The target is diaminohydroxyphosphoribosylaminopyrimidine deaminase/5-amino-6-(5-phosphoribosylamino)uracil reductase from Actinomycetes.

Target sequence: MYAPDRDQDVRWIQRAIDLAALCPPAAGAYSVGAVIVGEDGTELASGYSRATGPREHAEEVALAQLPQDDPRLAGATIYSTLEPCSQRSASRTPCAQRVLEAGIPRVVIAWREPSLFVDCVGYEQLVEAGVTVVELPELAAAAKAPNSHLPGLGEEGSR

Starting minibinder sequence: GISEDELIRRMVRFLLRFLREMKRAAGSSEETMDRIIDRFADAFYERFSGYLSEEEIAERIDDIADGLYMSAEEFKYLNRIKERIRRRFRERR

Folding the sequences together gives this model.
């Protein structure tokens, strides 16, 4: 059985970072990449922000490529450069909830979204639901790089 | 030189940072926060209502909030802004 270790997680987050570079330009939005990897270590799907529409997040783009009840999801890992969102505008499902509904047991991220008031709680929602969440902070700078178009972002990690 | 979307993003983030600072510095007063929100919503309406509809303004605010992964509290304040702008459009009709 394939059991991803930290080196393999780093390689998949690097793939997600490469995908984030493909995001259509958007002044008001993060550029995020995501990859879904099966229990056997194969890439099942990938996505990046706005690949299929102006409001789409990377995780929902990747999930949309698979049947909703795909049996491979129960052993999968989703790699996302940024913590899945915990809130969306009306009629849209937050990506943390989409991961839970898909039955994906493991999530790997490079950085957590800093909120102006309260942190994004996608991480906490996933953990509380029993999802294993791994953060790779050594890749945070690389994951943030496609987001240089968002000047306020630089105050957390920019010089 | 900045795009319409960039201007809207800057206005939204400026307001939310300002509200955070007000809430931290003195303990929040709901009345003070509401007045700030109303003045910002009025400025937003005055800036954009001449060439954007009520629906277009609301959509852009939602796109920015979704795109920047805003929190439940931030969405709460943005929803109050949208409601005030909607009221301004109705009063003009």
């Amino acid at each position: 059985m394939y059991a991803p270790d930290r080196d393999q997680d780093v390689r998949w987050i690097q793939r997600a970072i490469d995908l984030a570079a493909l995001c259509p330009p958007a002044a008001g939005a993060y550029s995020v990449g995501a990859v879904i990897v099966g229990e056997d270590g194969t890439e099942l799907a990938s996505g990046y922000s706005r690949a299929t529409g102006p409001r789409e997040h990377a995780e929902e783009v990747a999930l949309a490529q698979l049947p909703q009840d795909d049996p491979r999801l129960a052993g999968a890992t989703i790699y996302s450069t940024l913590e899945p969102c915990s809130q969306r505008s009306a009629s849209r499902t937050p990506c943390a909830q989409r991961v839970l509904e898909a039955g994906i047991p493991r999530v790997v991220i490079a950085w957590r979204e800093p909120s102006l008031f309260v942190d994004c709680v996608g991480y906490e929602q996933l953990v509380e639901a029993g999802v294993t969440v791994v953060e790779l902070p050594e890749l945070a700078a690389a994951a943030k790089a496609p987001n240089s178009h968002l000047p306020g972002l630089g105050e957390e990690g920019s010089r | 030189g900045i795009s319409e979307d960039e201007l809207i993003r800057r206005m939204v983030r400026f307001l939310l940072r300002f509200l955070r600072e007000m809430k931290r510095a003195a303990g929040s007063s709901e009345e003070t926060m509401d007045r700030i929100i109303d003045r910002f919503a009025d400025a937003f309406y005055e800036r954009f209502s001449g060439y954007l509809s009520e629906e277009e303004i609301a959509e852009r605010i939602d796109d920015i909030a979704d795109g920047l992964y805003m929190s439940a509290e931030e969405f709460k304040y943005l929803n109050r802004i949208k409601e005030r702008i909607r009221r301004r459009f109705r009063e003009r009709r």

All structures and binding outcomes here are computer predictions, not measurements.

## Design 1: positions 6 and 66

With p.Glu6Met and p.Asp66Gln, the binder ranks worse than the start, which remains the running best. In the starting complex, Glu6 rests on the target's Ala27, while Asp66 on helix 3 forms a salt bridge with target Arg88 and hydrogen bonds to Ser89. The variant cannot be placed reliably. Losing the aspartate's charge is a plausible cause, though the two mutations are not separated.

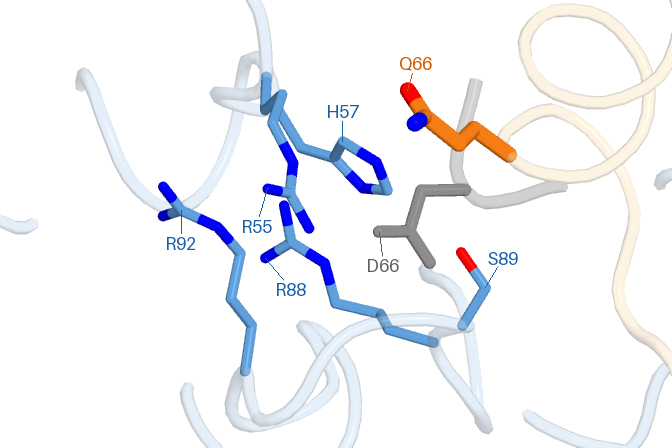
The p.Asp66Gln site, with the old side chain in gray, the new one in orange, and target residues including Arg88, Ser89 and Arg92 in blue. Dashes in these pictures mark polar contacts in a single prediction; the text goes by what most predictions agree on, which may be fewer bonds.

## Design 2: position 72

The single mutation p.Ala72Pro is predicted to destabilize the complex. Ala72, at the start of helix 4, lies against the target's Gln87. Proline restricts the backbone and might disturb that fit, but the variant's pose is too uncertain to tell.

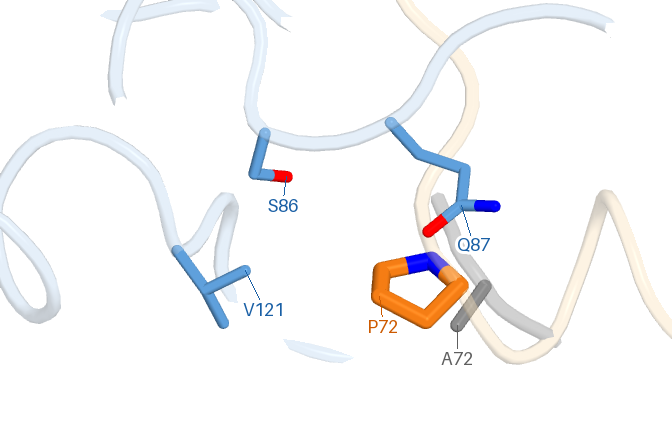
The p.Ala72Pro mutation beside target Ser86, Gln87 and Val121.

## Design 3: positions 17, 20, 63 and 70

Predicted affinity falls with p.Arg17Ile, p.Arg20Ile, p.Asp63Gln and p.Met70Tyr. The two helix 1 arginines donate hydrogen bonds to the target backbone at Gly152 and Leu116, which isoleucine cannot do. Asp63 pairs with target Arg55, and Met70 only grazes target Gln87. No dependable pose emerges, and several polar links are at stake together.

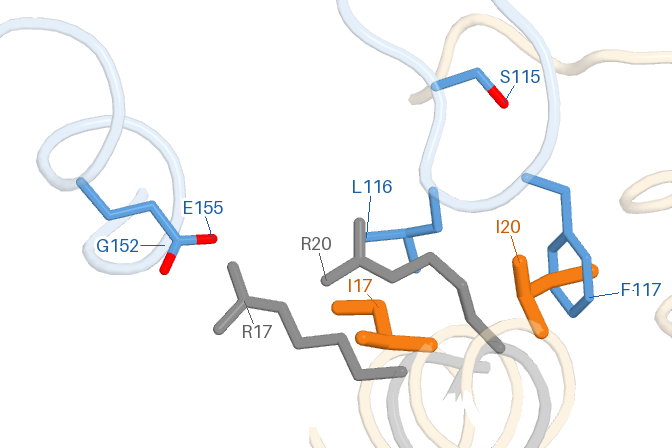
The p.Arg17Ile and p.Arg20Ile mutations, overlaid on the earlier pose, near target Leu116, Phe117 and Gly152.

## Design 4: positions 13 and 75

The pair p.Arg13Ala and p.Phe75Ile is inferior by the score. Arg13 hardly reaches the target's Leu116, whereas Phe75 on helix 4 covers target Gln87, Arg88 and Ser89. Isoleucine may be a poor substitute for that broad ring, although the binding mode is unresolved and either mutation could contribute.

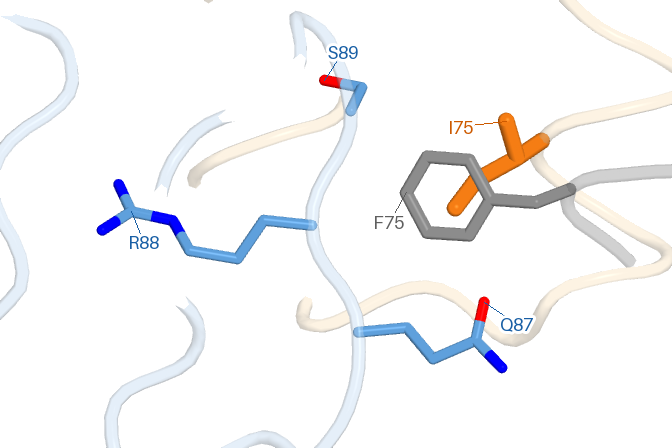
The p.Phe75Ile mutation facing target Gln87, Arg88 and Ser89.

## Design 5: positions 17, 67, 71 and 72

Combining p.Arg17Ser, p.Gly67Val, p.Ser71Asn and p.Ala72Ser is expected to reduce affinity. Gly67 makes a backbone-to-backbone hydrogen bond with the target's Tyr30, a close approach that valine could crowd. The other mutations alter residues touching target Leu116, Gly152, Ser115 and Gln87. With no trustworthy pose, the cause stays open.

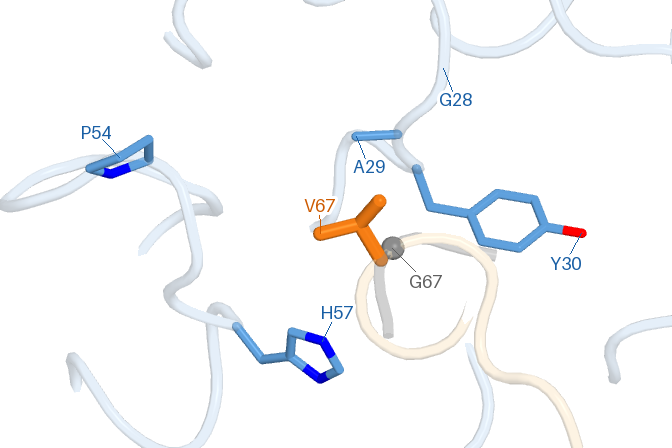
The p.Gly67Val mutation near target Gly28, Ala29 and Tyr30.

## Design 6: positions 68 and 75

A design carrying p.Leu68Tyr and p.Phe75Ala ranks worse. Leu68 nestles among the target's Gly28, Ala29, Tyr30 and Leu150. Tyrosine may be too bulky there, while alanine at 75 gives up the ring that covers target Gln87 to Ser89. The variant's placement is too doubtful to confirm either idea.

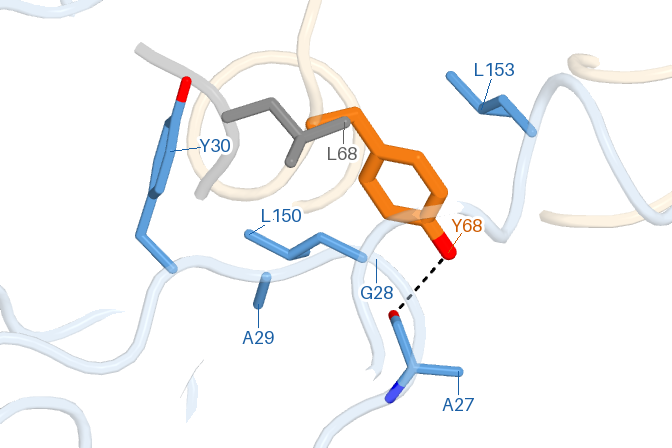
The p.Leu68Tyr mutation among target Gly28, Ala29, Tyr30 and Leu150.

## Design 7: positions 66, 67, 73 and 74

Together, p.Asp66Gly, p.Gly67Trp, p.Glu73Met and p.Glu74Val lower predicted affinity. They remove the carboxylate facing the target's Arg88, put a large ring where the backbones meet, and replace two glutamates lying on target Phe117. Any of these could explain why the model finds no convincing arrangement.

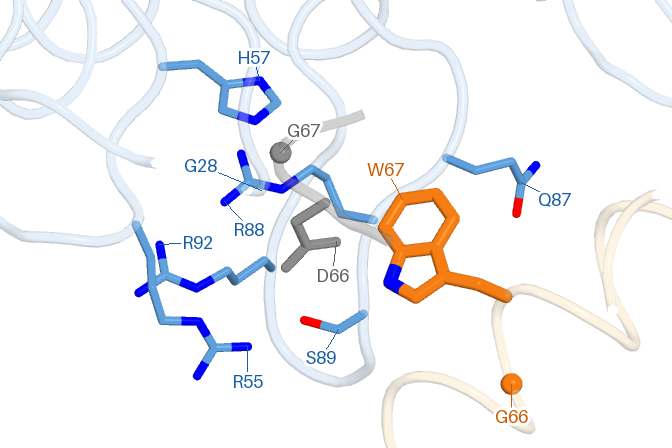
The p.Asp66Gly and p.Gly67Trp mutations, superimposed on the earlier pose, near target His57, Arg88 and Ser89.

## Design 8: position 74

On its own, p.Glu74Asp is inferior by the score. Glu74 on helix 4 hydrogen bonds to the backbone of the target's Leu116 and lies against Leu116 and Phe117. The new pose is uncertain, but aspartate keeps the charge and is one carbon shorter, which suggests that reach matters.

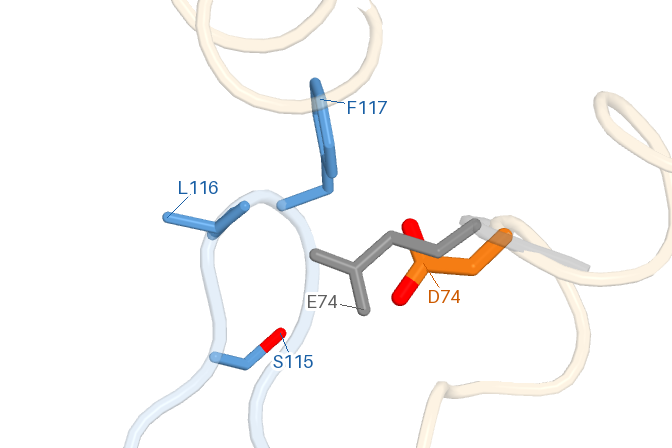
The p.Glu74Asp mutation beside target Ser115, Leu116 and Phe117.

## Design 9: position 69

The mutation p.Tyr69Asn ranks worse than the running best, still the starting design. From the loop between helices 3 and 4, Tyr69 contacts the target's Tyr30, His57, Leu82, Pro84 and Cys85, and hydrogen bonds to His57. Asparagine probably fills too little of this pocket, though no reliable pose is available to check.

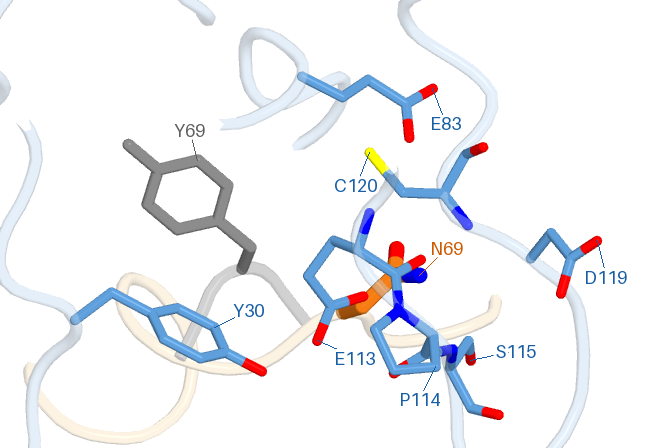
The p.Tyr69Asn mutation, laid over the earlier pose, with target Tyr30, Glu83 and Glu113.

## Design 10: position 69

With p.Tyr69His, predicted affinity rises sharply, and this design becomes the running best. His69 keeps the contacts with target Tyr30, His57, Leu82 and Cys85, loses Pro84, and trades the hydrogen bond to His57 for one to the Glu83 backbone. Taken with the asparagine result, this suggests the pocket prefers a compact, polar ring.

Contacts on helix 1 also shift. Binder Asp5 and Ile8 meet target Ala27, and Val12 meets target Pro151. Binder Arg9 releases target Ala27 and Gly28, and Leu16 leaves target Leu116.

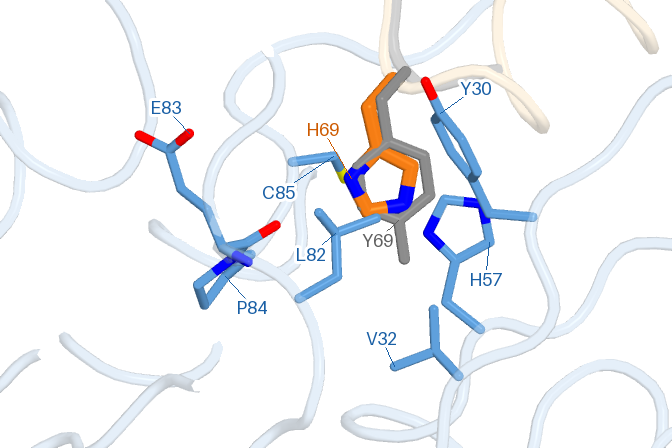
The p.Tyr69His mutation among target Tyr30, His57, Leu82, Glu83 and Cys85.

## Design 11: positions 16 and 73

Adding p.Leu16His and p.Glu73Lys is predicted to stabilize the complex, and both are carried forward. His16 touches the target's Leu116 and Gly152, where the leucine had no lasting contact. Lys73 lies on target Phe117 as the glutamate did, and its positive charge may better suit nearby target Asp119. Neither mutation is tested alone.

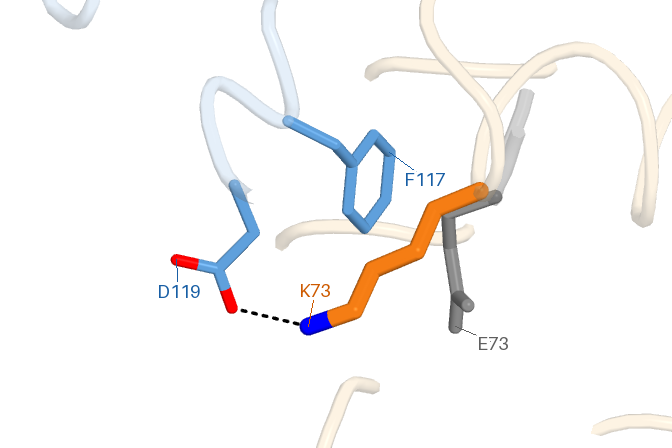
The p.Glu73Lys mutation near target Phe117 and Asp119.

## Design 12: position 74

The p.Glu74Ser design ranks worse than the running best. Serine loses the hydrogen bond to the target's Leu116 backbone and only brushes Phe117. Binder Leu19 gains a contact with that ring, apparently without compensating. Like aspartate, serine seems too short.

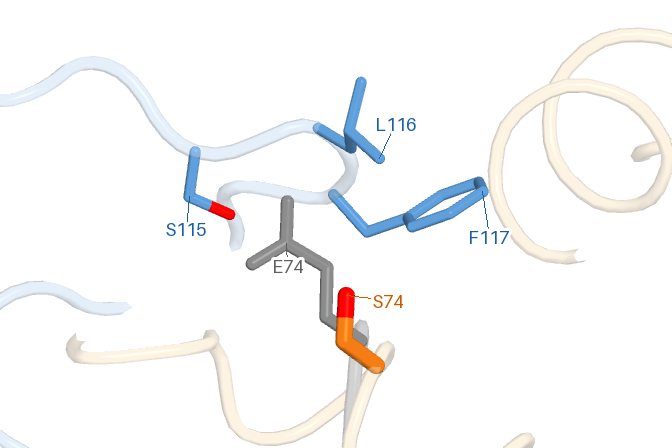
The p.Glu74Ser mutation next to target Ser115, Leu116 and Phe117.

## Design 13: positions 66 and 68

Predicted affinity drops steeply with p.Asp66Glu and p.Leu68Arg. Glu66 keeps the salt bridge to the target's Arg88 but loses the one Asp66 has by now formed with Arg92. Arg68 gains polar links to target Tyr30, Glu113 and Pro151, yet gives up the packing on Gly28 and Ala29. Binder Glu59 also loses its salt bridge to target Arg55. The new polar contacts appear not to make up for the close fit of the original pair.

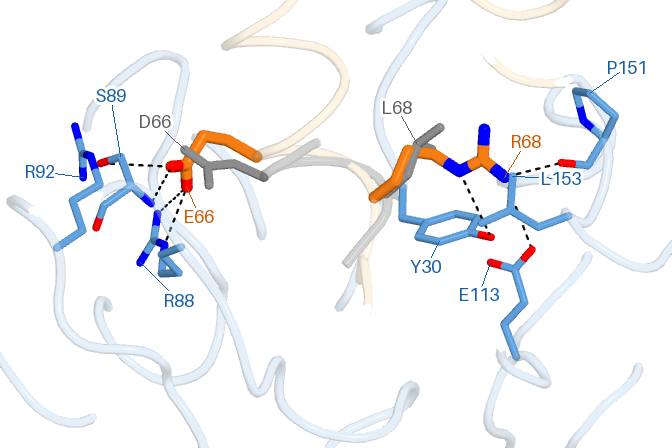
The p.Asp66Glu and p.Leu68Arg mutations with target Tyr30, Arg88, Arg92 and Glu113.

## Design 14: positions 8, 13, 21 and 72

The set p.Ile8Thr, p.Arg13Ile, p.Glu21Ala and p.Ala72Pro is superior by the score and gives the new running best. Thr8 stays on the target's Ala27, while positions 13 and 21 have no persistent target contact before or after. Pro72 lies on target Asp119 rather than Gln87, and binder Ser71 now packs there too. Proline can suit the start of a helix, but it ranked worse alone in design 2. Either its effect depends on the surrounding sequence or the other mutations outweigh it.

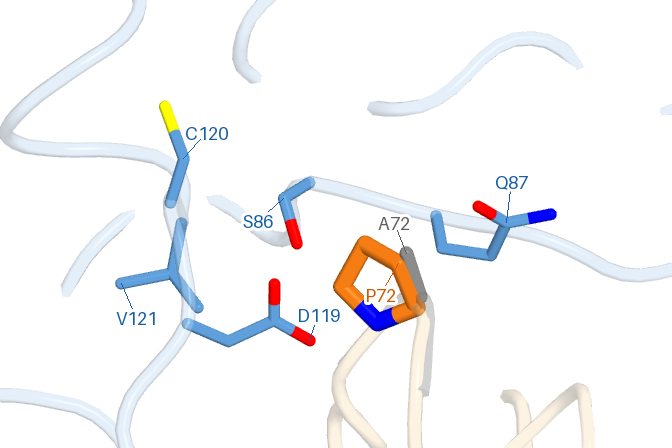
The p.Ala72Pro mutation with target Gln87, Asp119 and Val121.

## Design 15: position 74

Introducing p.Glu74Lys is expected to reduce affinity. Lysine forms a salt bridge with the target's Glu113 and touches Ser115, Leu116 and Phe117, but the hydrogen bond to the Leu116 backbone is gone. Binder Pro72 and Lys73 also lose their hold on target Asp119. Length alone seems insufficient: the position probably needs both glutamate's reach and its carboxylate.

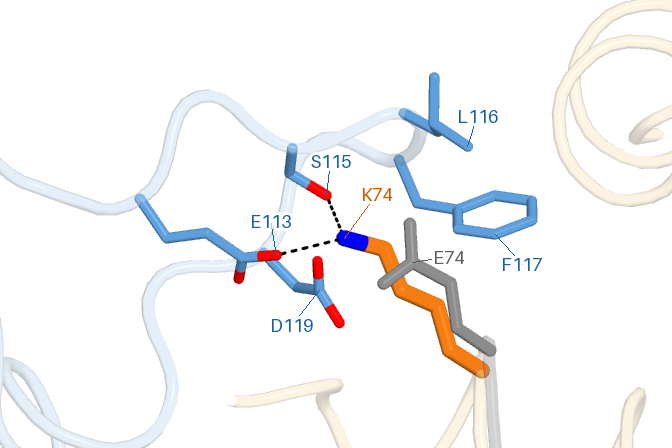
The p.Glu74Lys mutation near target Glu113, Ser115, Leu116 and Phe117.

## Design 16: positions 63, 68, 73 and 75

With p.Asp63Glu, p.Leu68Asn, p.Lys73Arg and p.Phe75Leu, the design ranks far worse. Glu63 lacks aspartate's salt bridge to the target's Arg55. Asn68 hydrogen bonds to the target's Gly28 backbone but no longer packs on Ala29 or Leu150, and Leu75 scarcely reaches target Gln87 and Arg88. Arg73 adds a salt bridge with target Asp119, a gain that the combined losses seem to outweigh.

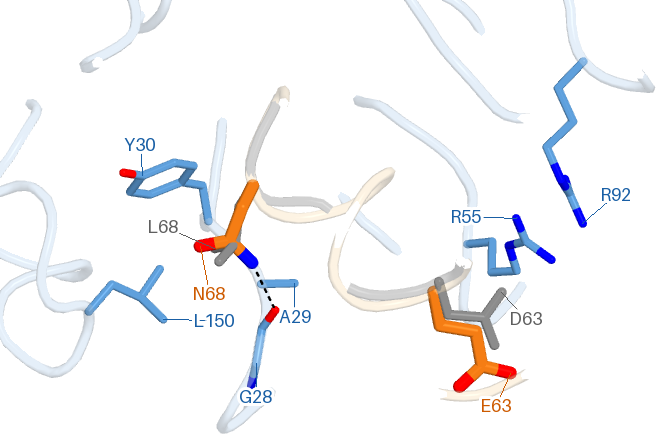
The p.Leu68Asn and p.Asp63Glu mutations with target Gly28, Tyr30, Arg55 and Leu150.

## Design 17: position 67

By itself, p.Gly67Thr is predicted to destabilize the complex greatly. Threonine retains the backbone bond to the target's Tyr30 and adds contacts with Gly28 and Ala29. However, binder His69 loses its hydrogen bond to target Glu83 and its contact with Cys85. A side chain at 67 probably nudges the histidine out of position, which would also fit the results for the valine and tryptophan designs.

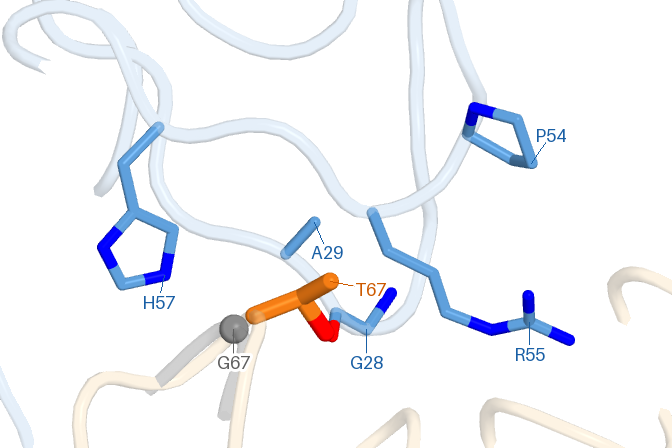
The p.Gly67Thr mutation beside target Gly28, Ala29 and His57.

## Design 18: positions 12, 64, 68 and 74

The combination of p.Val12Ala, p.Ile64Val, p.Leu68Ile and p.Glu74Leu is far inferior by the score. It trims side chains facing the target's Pro151 and Gly28, reshapes the one against Tyr30, and removes the carboxylate that bonds to Leu116. The binder has no well-defined placement, so the loss cannot be assigned to one mutation.

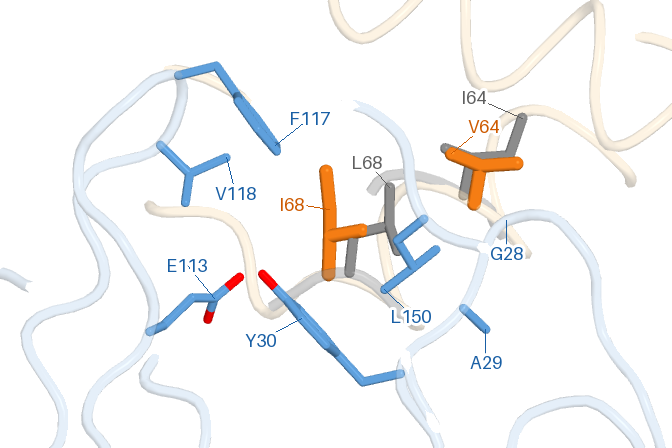
The p.Leu68Ile and p.Ile64Val mutations near target Gly28, Ala29, Tyr30 and Leu150.

## What the predictions favor

Design 14 is the best overall, ranking far better than the start with a confidently modelled interface. It carries p.Ile8Thr, p.Arg13Ile, p.Leu16His, p.Glu21Ala, p.Tyr69His, p.Ala72Pro and p.Glu73Lys.

Final sequence: GISEDELTRRMVIFLHRFLRAMKRAAGSSEETMDRIIDRFADAFYERFSGYLSEEEIAERIDDIADGLHMSPKEFKYLNRIKERIRRRFRERR

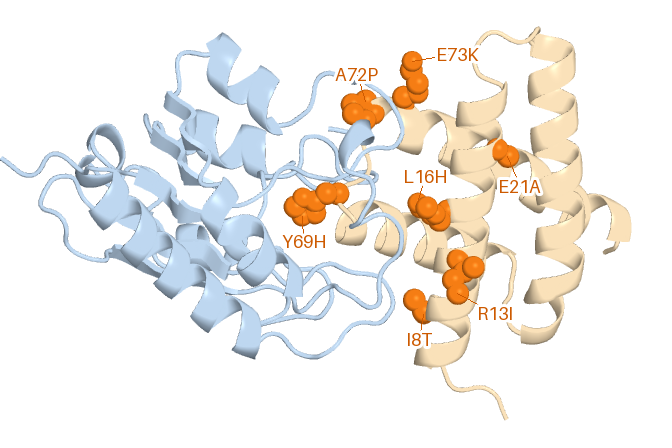
The final complex, with the target in pale blue, the binder in pale orange and side chains that differ from the start as orange spheres.

Binder positions 66 to 75 carry most of the interface with the target's loops. Single mutations give the firmest guidance. The predictions favor histidine at 69, reaching the target's Glu83 backbone, glycine at 67, where the backbones meet, and glutamate at 74, bonded to target Leu116.

Evidence from combined mutations is less direct. It favors aspartates at 63 and 66 facing the target's Arg55, Arg88 and Arg92, leucine at 68 against target Tyr30 and Leu150, and phenylalanine at 75 over target Gln87 to Ser89. Lys73 and Pro72 are accommodated near target Asp119, though neither has a demonstrated benefit alone.

The predictions argue against adding a side chain at 67, shortening or reversing the charge at 74, and trading the packing at 68 or 75 for polar or smaller residues. New salt bridges and hydrogen bonds repeatedly fail to raise predicted affinity when these established contacts are disturbed.